# Side-chain swaps in a minibinder against a type II haloacid dehalogenase

The target is a type II haloacid dehalogenase from a Gemmatimonadota bacterium, and the binder is a helical miniprotein of 76 residues.

Target sequence: MSGPLAPDPEAADFSEVELLSFDCYGTLIDWETGILEALSDLFRRHGRDRPPAEALLARYAAHESAAEHGPWVPYREVLARVGEGLAADHDLGLAPGDRDFLAESLPDWPPFADTVPSLRALAARFRLAVVSNVDEALFARTQASLGVDFDFVITAEATRSYKPDRAIFDEASRRFALARARHLHCAQSLWHDVAPARAAGWRTVWVDRRGGRSGGATPDSDARPERRVGSLAELARALGVTP

Starting binder: MRTAEEFIEIMAENGEPDSRIEDVIELLEWLRDEQNKIGIAAFSNYGLPEEEFEEYTAEDYDRLAKEFKKALEERQ

The two are predicted to dock like this:
């Protein structure tokens, strides 16, 4: 219990916020479900039982990180390298033209159950933006499933760099042209989003889709967000909006 | 080499619920059967030190999976 003069750690003041920016995959889109379904299809086509989900997701994360740390390649190529790496991990041969199976599956990666109704509710009060490690063309296909328009879509492709590199956050700041008090960044990944967004001077909300569990397709981090919510529905309610 | 109970204690210290014990059993049996060390990275997803498993043999995985199964039965 806080003392009489201690600040309330949950009393963040969002009254001036005009723009919400979002990470996409992992925050709006349940990409782990989509990735695992695509991998299930791959293993089935090769007559193989799918490995345990966490074994695949750990290797996915390692391959994605490796592809993003080299010379710039677009996200479609990152996904191709991840797919090749996962196939090689399990001695699977990819057919010609199957190199892109992850990227081709991306439009089918589902939103979380609360994503669409929450975004619709938020769009009535706020401008919306996306800041995402993805290609423009791939995100456009995902946007069809999100049910809202975004005032800004800022991608790694536009800056030719991946989060947590500062370039995408700097470009987003330039495009938003808003004082810190008027903008809030909302994301699941402490590593890709919360830490670098805070370093860029942004206010952040951690959208903890994994419920505090370690693992998944992204690295862990010690980042300290200003606020934690468990879902977009909870975020909407915290901002005074009924999803 | 740690026992299943010692690993379960580490999982609990890292906030992992007992329901994840079944997932760890699945991983251990997969590693036993596949003889493919690529999947040891998944142990970190349960708060377990993956490097400890680098030298495990199929027999080690089998023994540990059986210990985990026994521990799970005793918690039910």
């Amino acid at each position: 219990m806080s003392g009489p003069l201690a600040p309330d750690p949950e009393a963040a003041d969002f009254s001036e916020v005009e723009l919400l920016s979002f990470d996409c995959y992992g925050t709006l889109i349940d990409w782990e479900t989509g990735i695992l379904e695509a991998l299930s299809d791959l293993f089935r086509r090769h007559g193989r039982d799918r490995p345990p989900a966490e074994a695949l997701l750990a290797r996915y994360a390692a391959h994605e990180s490796a592809a993003e740390h080299g010379p710039w390649v677009p996200y479609r190529e990152v996904l191709a390298r991840v797919g090749e790496g996962l196939a090689a991990d399990h001695d699977l041969g990819l057919a010609p033209g199957d190199r892109d199976f992850l990227a081709e599956s991306l439009p089918d990666w589902p939103p979380f159950a609360d994503t669409v109704p929450s975004l619709r509710a938020l769009a009535a009060r706020f401008r919306l933006a996306v800041v995402s490690n993805v290609d423009e063309a791939l995100f456009a296909r995902t946007q069809a499933s999100l049910g809202v328009d975004f005032d800004f879509v800022i991608t790694a492709e536009a800056t030719r760099s991946y989060k947590p590199d500062r370039a995408i956050f700097d470009e987003a700041s330039r495009r938003f042209a808003l004082a810190r008090a008027r903008h809030l960044h909302c994301a699941q990944s402490l590593w890709h989003d919360v830490a670098p967004a805070r370093a860029a001077g942004w206010r952040t909300v951690w959208v903890d889709r994994r419920g505090g569990r370690s693992g998944g397709a992204t690295p862990d981090s010690d980042a300290r967000p200003e606020r934690r919510v468990g879902s977009l529905a909870e975020l909407a309610r915290a901002l005074g909006v009924t999803p | 080499m740690r026992t299943a109970e010692e690993f379960i204690e580490i999982m609990a210290e890292n906030g992992e619920p007992d329901s994840r014990i079944e997932d760890v059993i699945e991983l251990l049996e997969w590693l036993r059967d596949e003889q493919n060390k690529i999947g040891i990275a998944a142990f970190s997803n349960y708060g377990l030190p993956e490097e400890e498993f680098e030298e495990y043999t199929a027999e080690d995985y089998d023994r540990l999976a059986k210990e985990f199964k026994k521990a799970l039965e005793e918690r039910q």

The site on the target combines a loop carrying Pro51 and Pro52, a helical stretch from Glu54 to Arg59, the helical pair Asp89 and His90, and a loop from Arg210 to Gly215. All structures and binding effects described here are computed, not measured. Each trial makes one or two swaps in the parent, meaning the best binder so far.

## 1. Trp30Ser

For this binder, Trp30Ser is predicted to hinder binding. Trp30, on the binder's second helix, rests against the target's Pro51, Pro52 and His90, and the variant has no reliable placement. Proline rings pair well with aromatic faces, so small, polar serine probably leaves this patch uncovered.

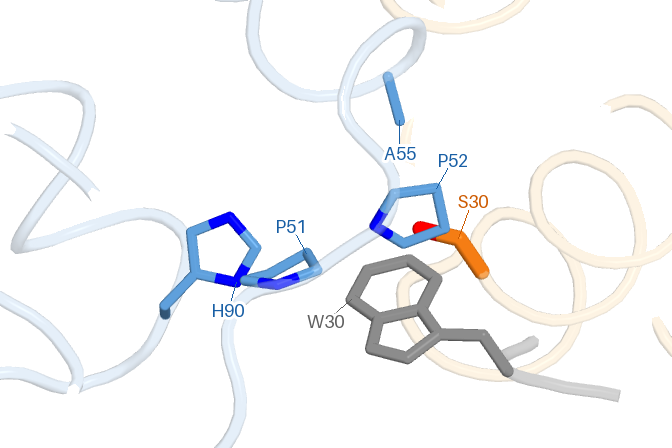
Trp30Ser beside the target's Pro51, Pro52 and His90, with the old side chain gray, the new one orange and target residues blue. Each close-up shows one of several predicted models, with close polar atoms joined by dashes; the text counts only contacts that most of the models share.

## 2. Glu26Val and Ala41Val

Set against the parent, this variant is inferior in predicted binding. Glu26, on the second helix, lies against the target's Pro52, while Ala41, on the third, grazes the target's Ala58. The variant's position is uncertain. Either branched valine could fit poorly, and valine is also less suited to a helix than the residues it replaces.

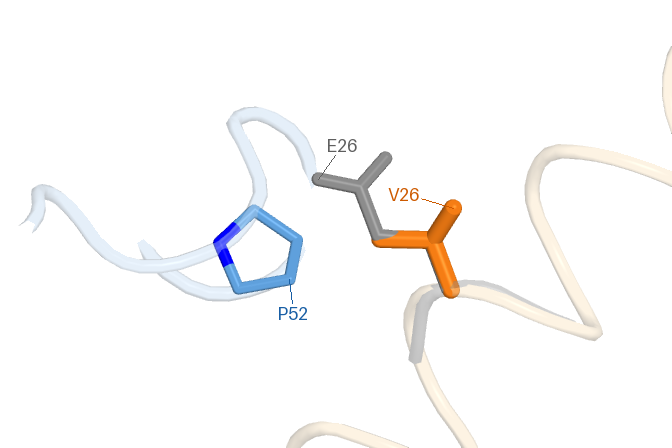
Glu26Val near the target's Pro52, with the variant laid onto the parent's pose.

## 3. Trp30Phe

According to the prediction, Trp30Phe binds worse than the parent. The tryptophan's contacts with the target's prolines and His90 give way to an unresolved binding mode. Aromatic character alone seems insufficient, perhaps because a single ring covers less surface than tryptophan's fused rings.

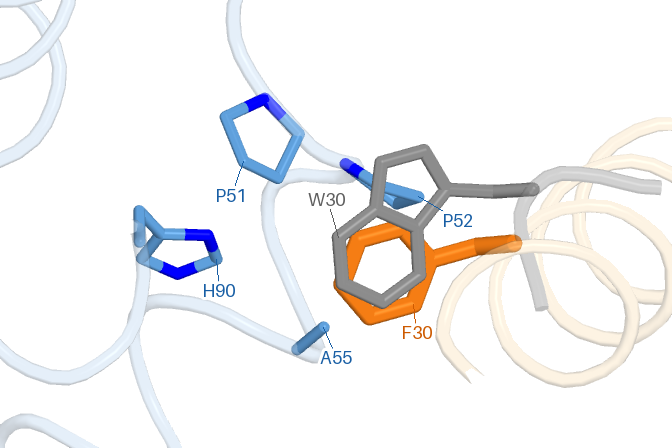
Trp30Phe with the target's Pro51, Pro52, Ala55 and His90.

## 4. Tyr46Leu

Tyr46Leu is expected to help binding, and the variant becomes the parent. On the third helix, tyrosine presses against the target's Glu54, whereas leucine only brushes it. The binder's Asn45 also stops packing there, and its Asp23 comes near that like-charged glutamate. These contacts do not explain the gain, though a smaller side chain may let the helix settle more comfortably.

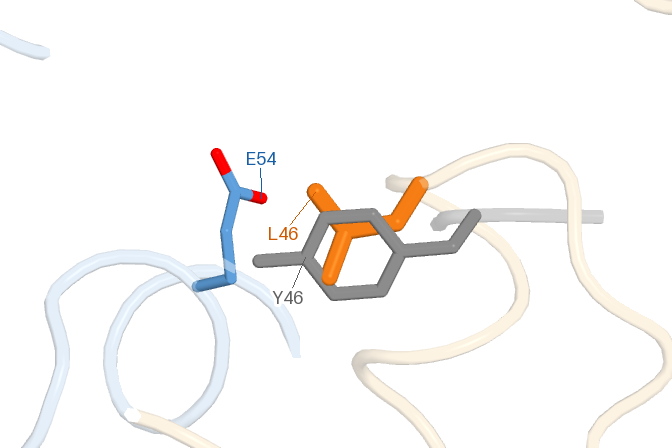
Tyr46Leu beside the target's Glu54.

## 5. Trp30Tyr and Ile38Tyr

Compared with the parent, the double tyrosine variant has weaker modelled binding. Tyr30 keeps the target's two prolines but loses His90. In the loop before the binder's third helix, Ile38 meets the target's Asp89 and His90, while Tyr38 meets Arg59 instead. Withdrawal from His90 may matter, but the swaps cannot be judged separately.

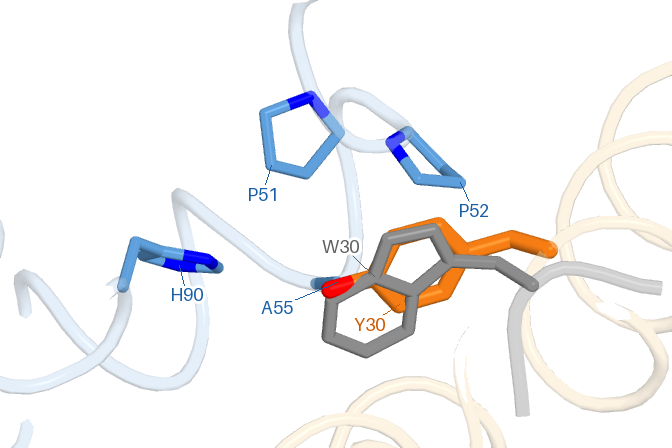
Trp30Tyr with the target's Pro51, Pro52, Ala55 and His90.

## 6. Leu27Asn and Leu46Phe

The prediction has this variant binding far worse than the parent, with no dependable pose. Leu27, on the second helix, lightly contacts the target's Pro52 and Ala55, and Leu46 skims the target's Glu54. Asparagine may disrupt a nonpolar region, while phenylalanine restores the aromatic bulk removed in trial 4.

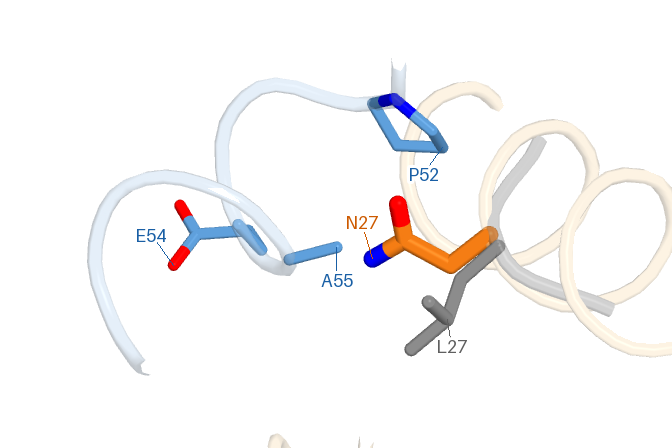
Leu27Asn near the target's Pro52, Glu54 and Ala55, with the variant laid onto the parent's pose.

## 7. Arg20Glu and Trp30Met

Together, these swaps are predicted to hinder binding severely, leaving the complex poorly defined. Arg20, on the second helix, forms a salt bridge with the target's Glu54, which a glutamate would tend to repel. Methionine also removes the flat ring from the target's prolines. Either change could account for the decline.

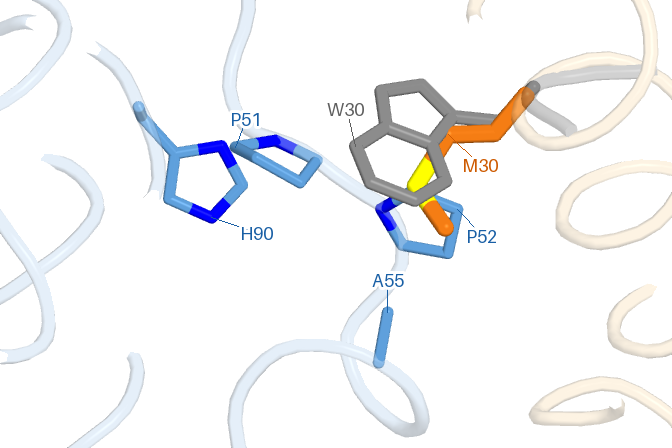
Trp30Met near the target's Pro51, Pro52, Ala55 and His90, with the variant laid onto the parent's pose.

## 8. Gly39Asp and Asn45His

Measured against the parent in computed binding, this variant is superior, and both swaps are carried forward. Both lie on the third helix. Asp39 packs against the target's Ala55, which glycine scarcely reaches, and His45 turns asparagine's glancing contacts into packing on the target's Ala58. The binder's Asn36 gains a hydrogen bond to the target's His90, while Trp30 trades His90 for the target's Asp49 and Arg50. Fuller packing plausibly helps, though neither swap is tested alone.

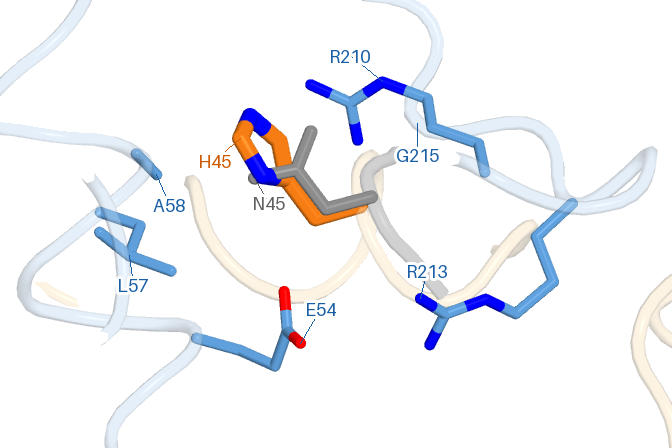
Asn45His with the target's Glu54, Leu57, Ala58 and Arg213.

## 9. Glu16Arg and Asp39Glu

This variant is predicted to bind much worse than the parent and has no settled orientation. Glu16, in the binder's first loop, hydrogen-bonds to the backbone of the target's Ser214. Arginine would bring positive charge toward a target loop that already holds Arg210 and Arg213. The longer Glu39 may also fit less well against the target's Ala55.

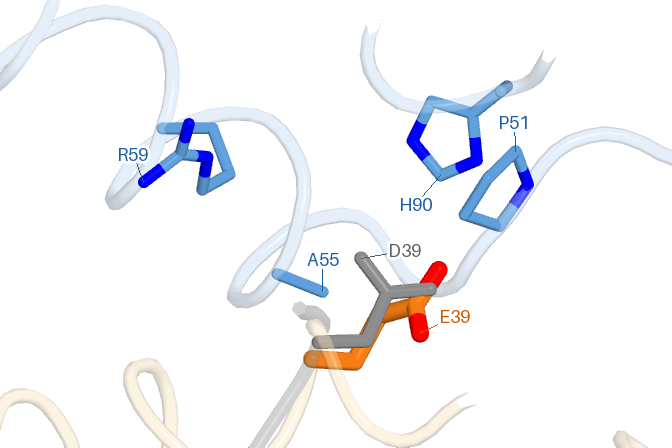
Asp39Glu with the target's Pro51, Ala55, Arg59 and His90.

## 10. Glu34Gln and Ile38Phe

This pair is binding-neutral in the prediction, so the parent stays. Position 34, on the second helix, makes no lasting target contact with either residue. Phe38 keeps the target's Asp89 and exchanges Arg59 for His90. The binder's Trp30 shifts from the target's Asp49 and Arg50 to Ala55 and His90, Leu27 settles on the target's Pro52, and Asn36 loses its bond to the target's Asp89 backbone. Gains and losses appear to balance.

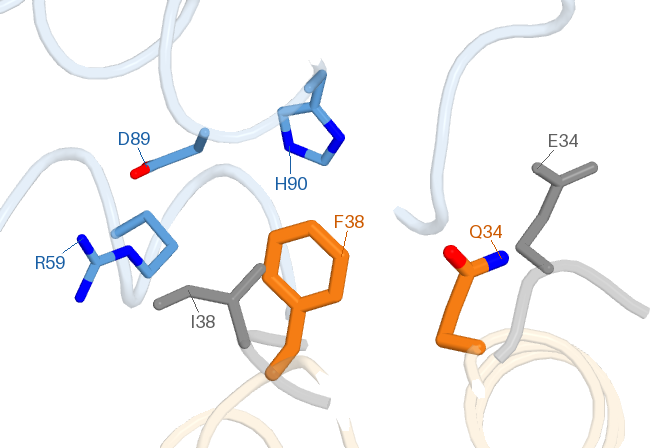
Ile38Phe and Glu34Gln, with the target's Arg59, Asp89 and His90.

## 11. Trp30Tyr and Asn36Ala

Beside the parent, this variant is far inferior in predicted binding. Tyr30 retains the target's prolines but not Asp49 or Arg50. In the binder's loop, alanine removes Asn36's hydrogen bonds to the target's His90 and Asp89 backbone, and Ile38 also leaves Asp89. The binder's His45 gains packing on the target's Glu54 and Leu57, apparently too little to compensate.

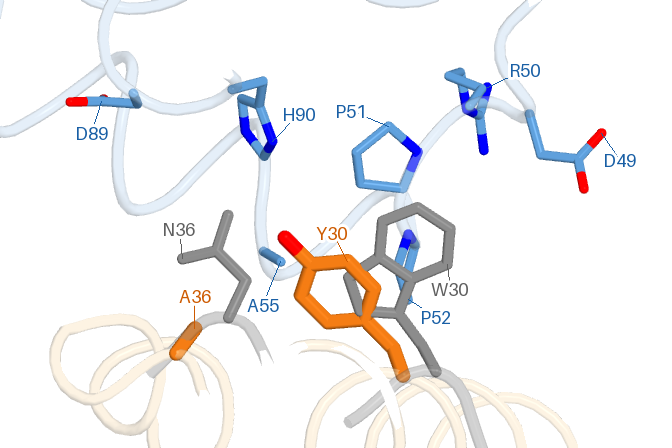
Trp30Tyr and Asn36Ala, with the target's Asp49 to Pro52, Asp89 and His90.

## 12. Glu13Leu and Leu46Ala

According to the prediction, this variant binds far worse than the parent, and its placement is unreliable. Glu13, on the first helix, has no persistent target contact, whereas Leu46 packs against the target's Glu54 in this parent. Alanine may be too small to fill that space, although an effect of Leu13 on the binder's fold cannot be excluded.

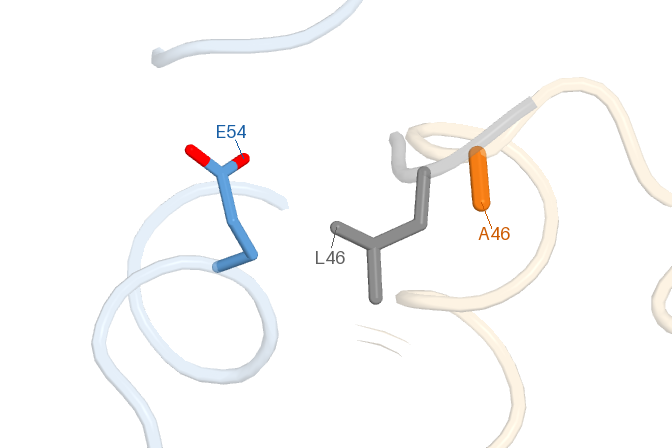
Leu46Ala beside the target's Glu54.

## 13. Glu16Phe and Ile38Leu

These swaps are expected to hinder binding. Leu38 meets the target's Arg59 and Asp89 just as isoleucine does. Phe16 leans on the target's Arg213 but cannot make glutamate's side-chain hydrogen bond to the Ser214 backbone. That lost bond is the likelier cause, though it is not isolated.

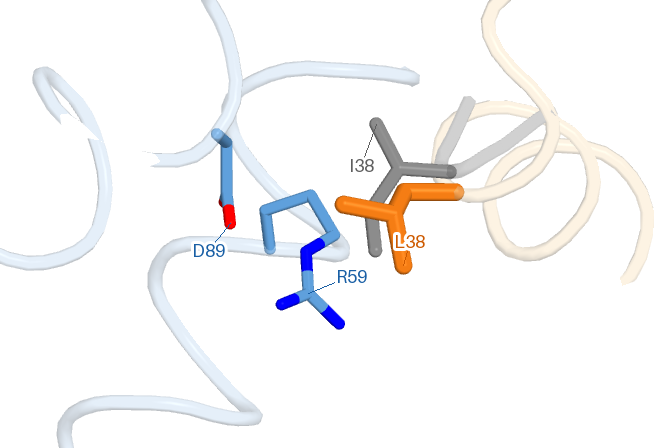
Ile38Leu with the target's Arg59 and Asp89.

## 14. Leu27Gln and Ile38Pro

Set against the parent, this variant shows much poorer modelled binding and no trustworthy arrangement. Glutamine puts a polar group where Leu27 grazes the target's Pro52 and Ala55. Proline restricts the loop backbone where Ile38 meets the target's Arg59 and Asp89. Either could disturb the binder's own shape as well as its contacts.

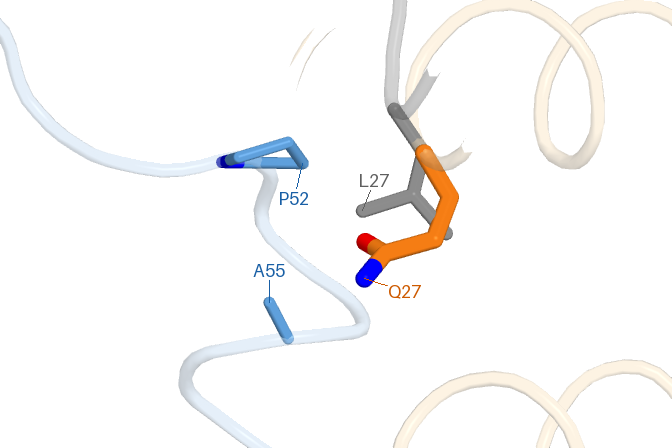
Leu27Gln beside the target's Pro52 and Ala55.

## 15. Trp30Ile and Ser44Asn

The prediction puts this variant's binding far below the parent's, with its position unresolved. Trp30 spans the target's Asp49 to Pro52, a surface that compact isoleucine is unlikely to cover. Ser44, on the third helix, only skirts the target's Gly215. The earlier single swaps make tryptophan's loss the stronger suspect.

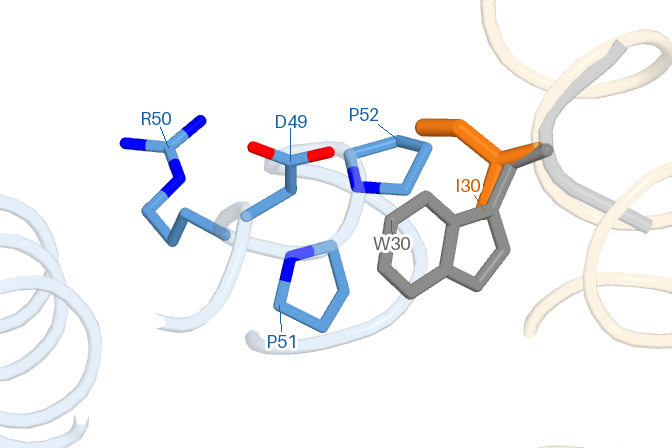
Trp30Ile near the target's Asp49, Arg50, Pro51 and Pro52, with the variant laid onto the parent's pose.

## 16. Leu27Met and Trp30Met

For this binder, the two methionines are predicted to hinder binding greatly, and no clear binding mode emerges. They replace Leu27's light contact with the target's Pro52 and Ala55, and Trp30's broad contact with the proline loop. Both positions stay nonpolar, which suggests that shape and rigidity matter beyond hydrophobicity.

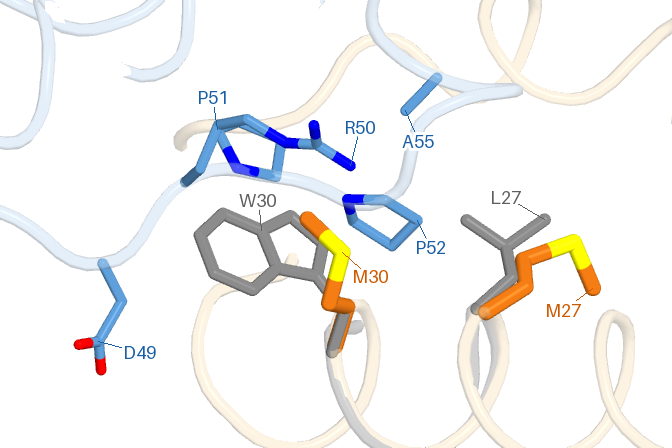
Trp30Met and Leu27Met near the target's Asp49 to Pro52 and Ala55, with the variant laid onto the parent's pose.

## 17. Ala42Leu and His45Asp

Compared with the parent, this variant is far inferior in computed binding and cannot be placed with confidence. Ala42, on the third helix, sits against the target's Glu54 and Ala55, where leucine may not fit. Aspartate replaces the ring that rests on the target's Ala58 and adds negative charge near its Glu54. Crowding, repulsion or both may be responsible.

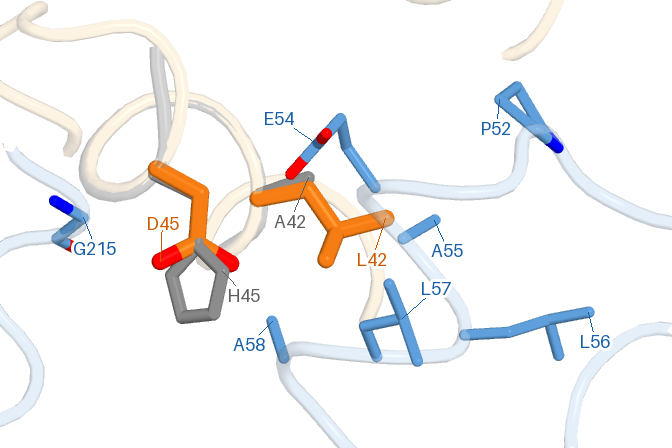
His45Asp and Ala42Leu near the target's Glu54, Ala55, Leu57 and Ala58, with the variant laid onto the parent's pose.

## 18. Ile38Arg and His45Arg

According to the prediction, this variant binds far better than the parent, and both swaps are kept. Where histidine packs only on the target's Ala58, Arg45 lies along the target's Glu54, Leu57 and Ala58 and forms salt bridges with its Glu32 and Glu54. Arg38 preserves packing on the target's Arg59 and Asp89 and hydrogen-bonds to the Asp89 backbone, a contact the binder's Asn36 loses. Trp30 returns from the target's Asp49 and Arg50 to His90.

Arginine's long stem and charged tip appear to suit both places, despite like charges on the target's Arg59 and Arg210. The salt bridges are a plausible source of the gain, but the two swaps share the credit.

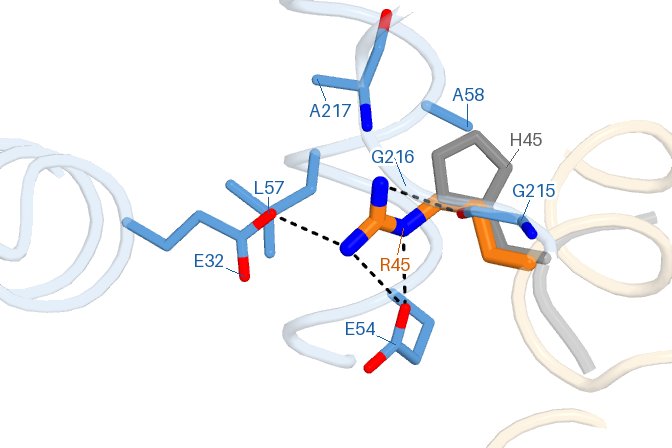
His45Arg with the target's Glu32, Glu54, Leu57 and Ala58.

## What the predictions favor

The best design comes from trial 18. It carries Ile38Arg, Gly39Asp, Asn45Arg and Tyr46Leu, has a confidently modelled interface, and is predicted to bind far better than the starting binder.

Final binder: MRTAEEFIEIMAENGEPDSRIEDVIELLEWLRDEQNKRDIAAFSRLGLPEEEFEEYTAEDYDRLAKEFKKALEERQ

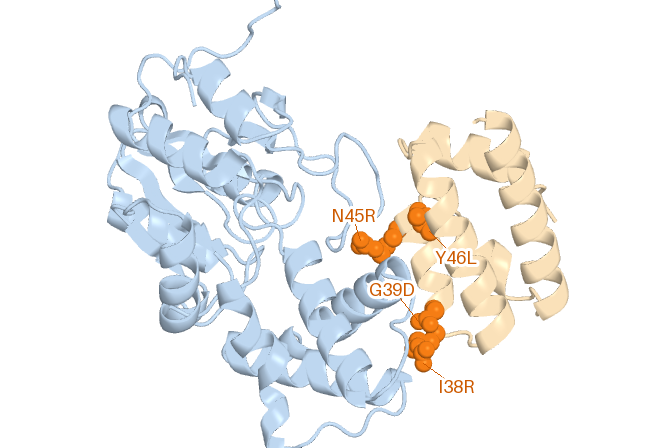
The final complex, with the target pale blue, the binder pale orange and side chains that differ from the start as orange spheres.

The predictions favor tryptophan at binder position 30, covering the target's Pro51, Pro52 and His90. Every variant lacking it falls behind, including the single swaps to serine and phenylalanine. Leucine at 46 is the only improvement shown by a swap made alone.

The remaining preferences rest on paired swaps and are less certain. The target's acidic Glu32 and Glu54 appear to want long, positive side chains, with the binder's Arg45 reaching both and Arg20 reaching Glu54. Along the target's Glu54 and Ala55, the predictions favor compact residues, the binder's Ala42 and Asp39. Binder position 38 seems more tolerant, with arginine offering both packing and a hydrogen bond. The binder's Glu16 supplies a hydrogen-bond acceptor for the target's Ser214 backbone, while its Glu26 and Leu27 border the target's Pro52.

The changes to avoid in the binder are, above all, replacing Trp30, and more tentatively, acids at 20 or 45, extra bulk at 42, polar residues at 27, proline at 38, and losing the polar contacts of Glu16 or Asn36.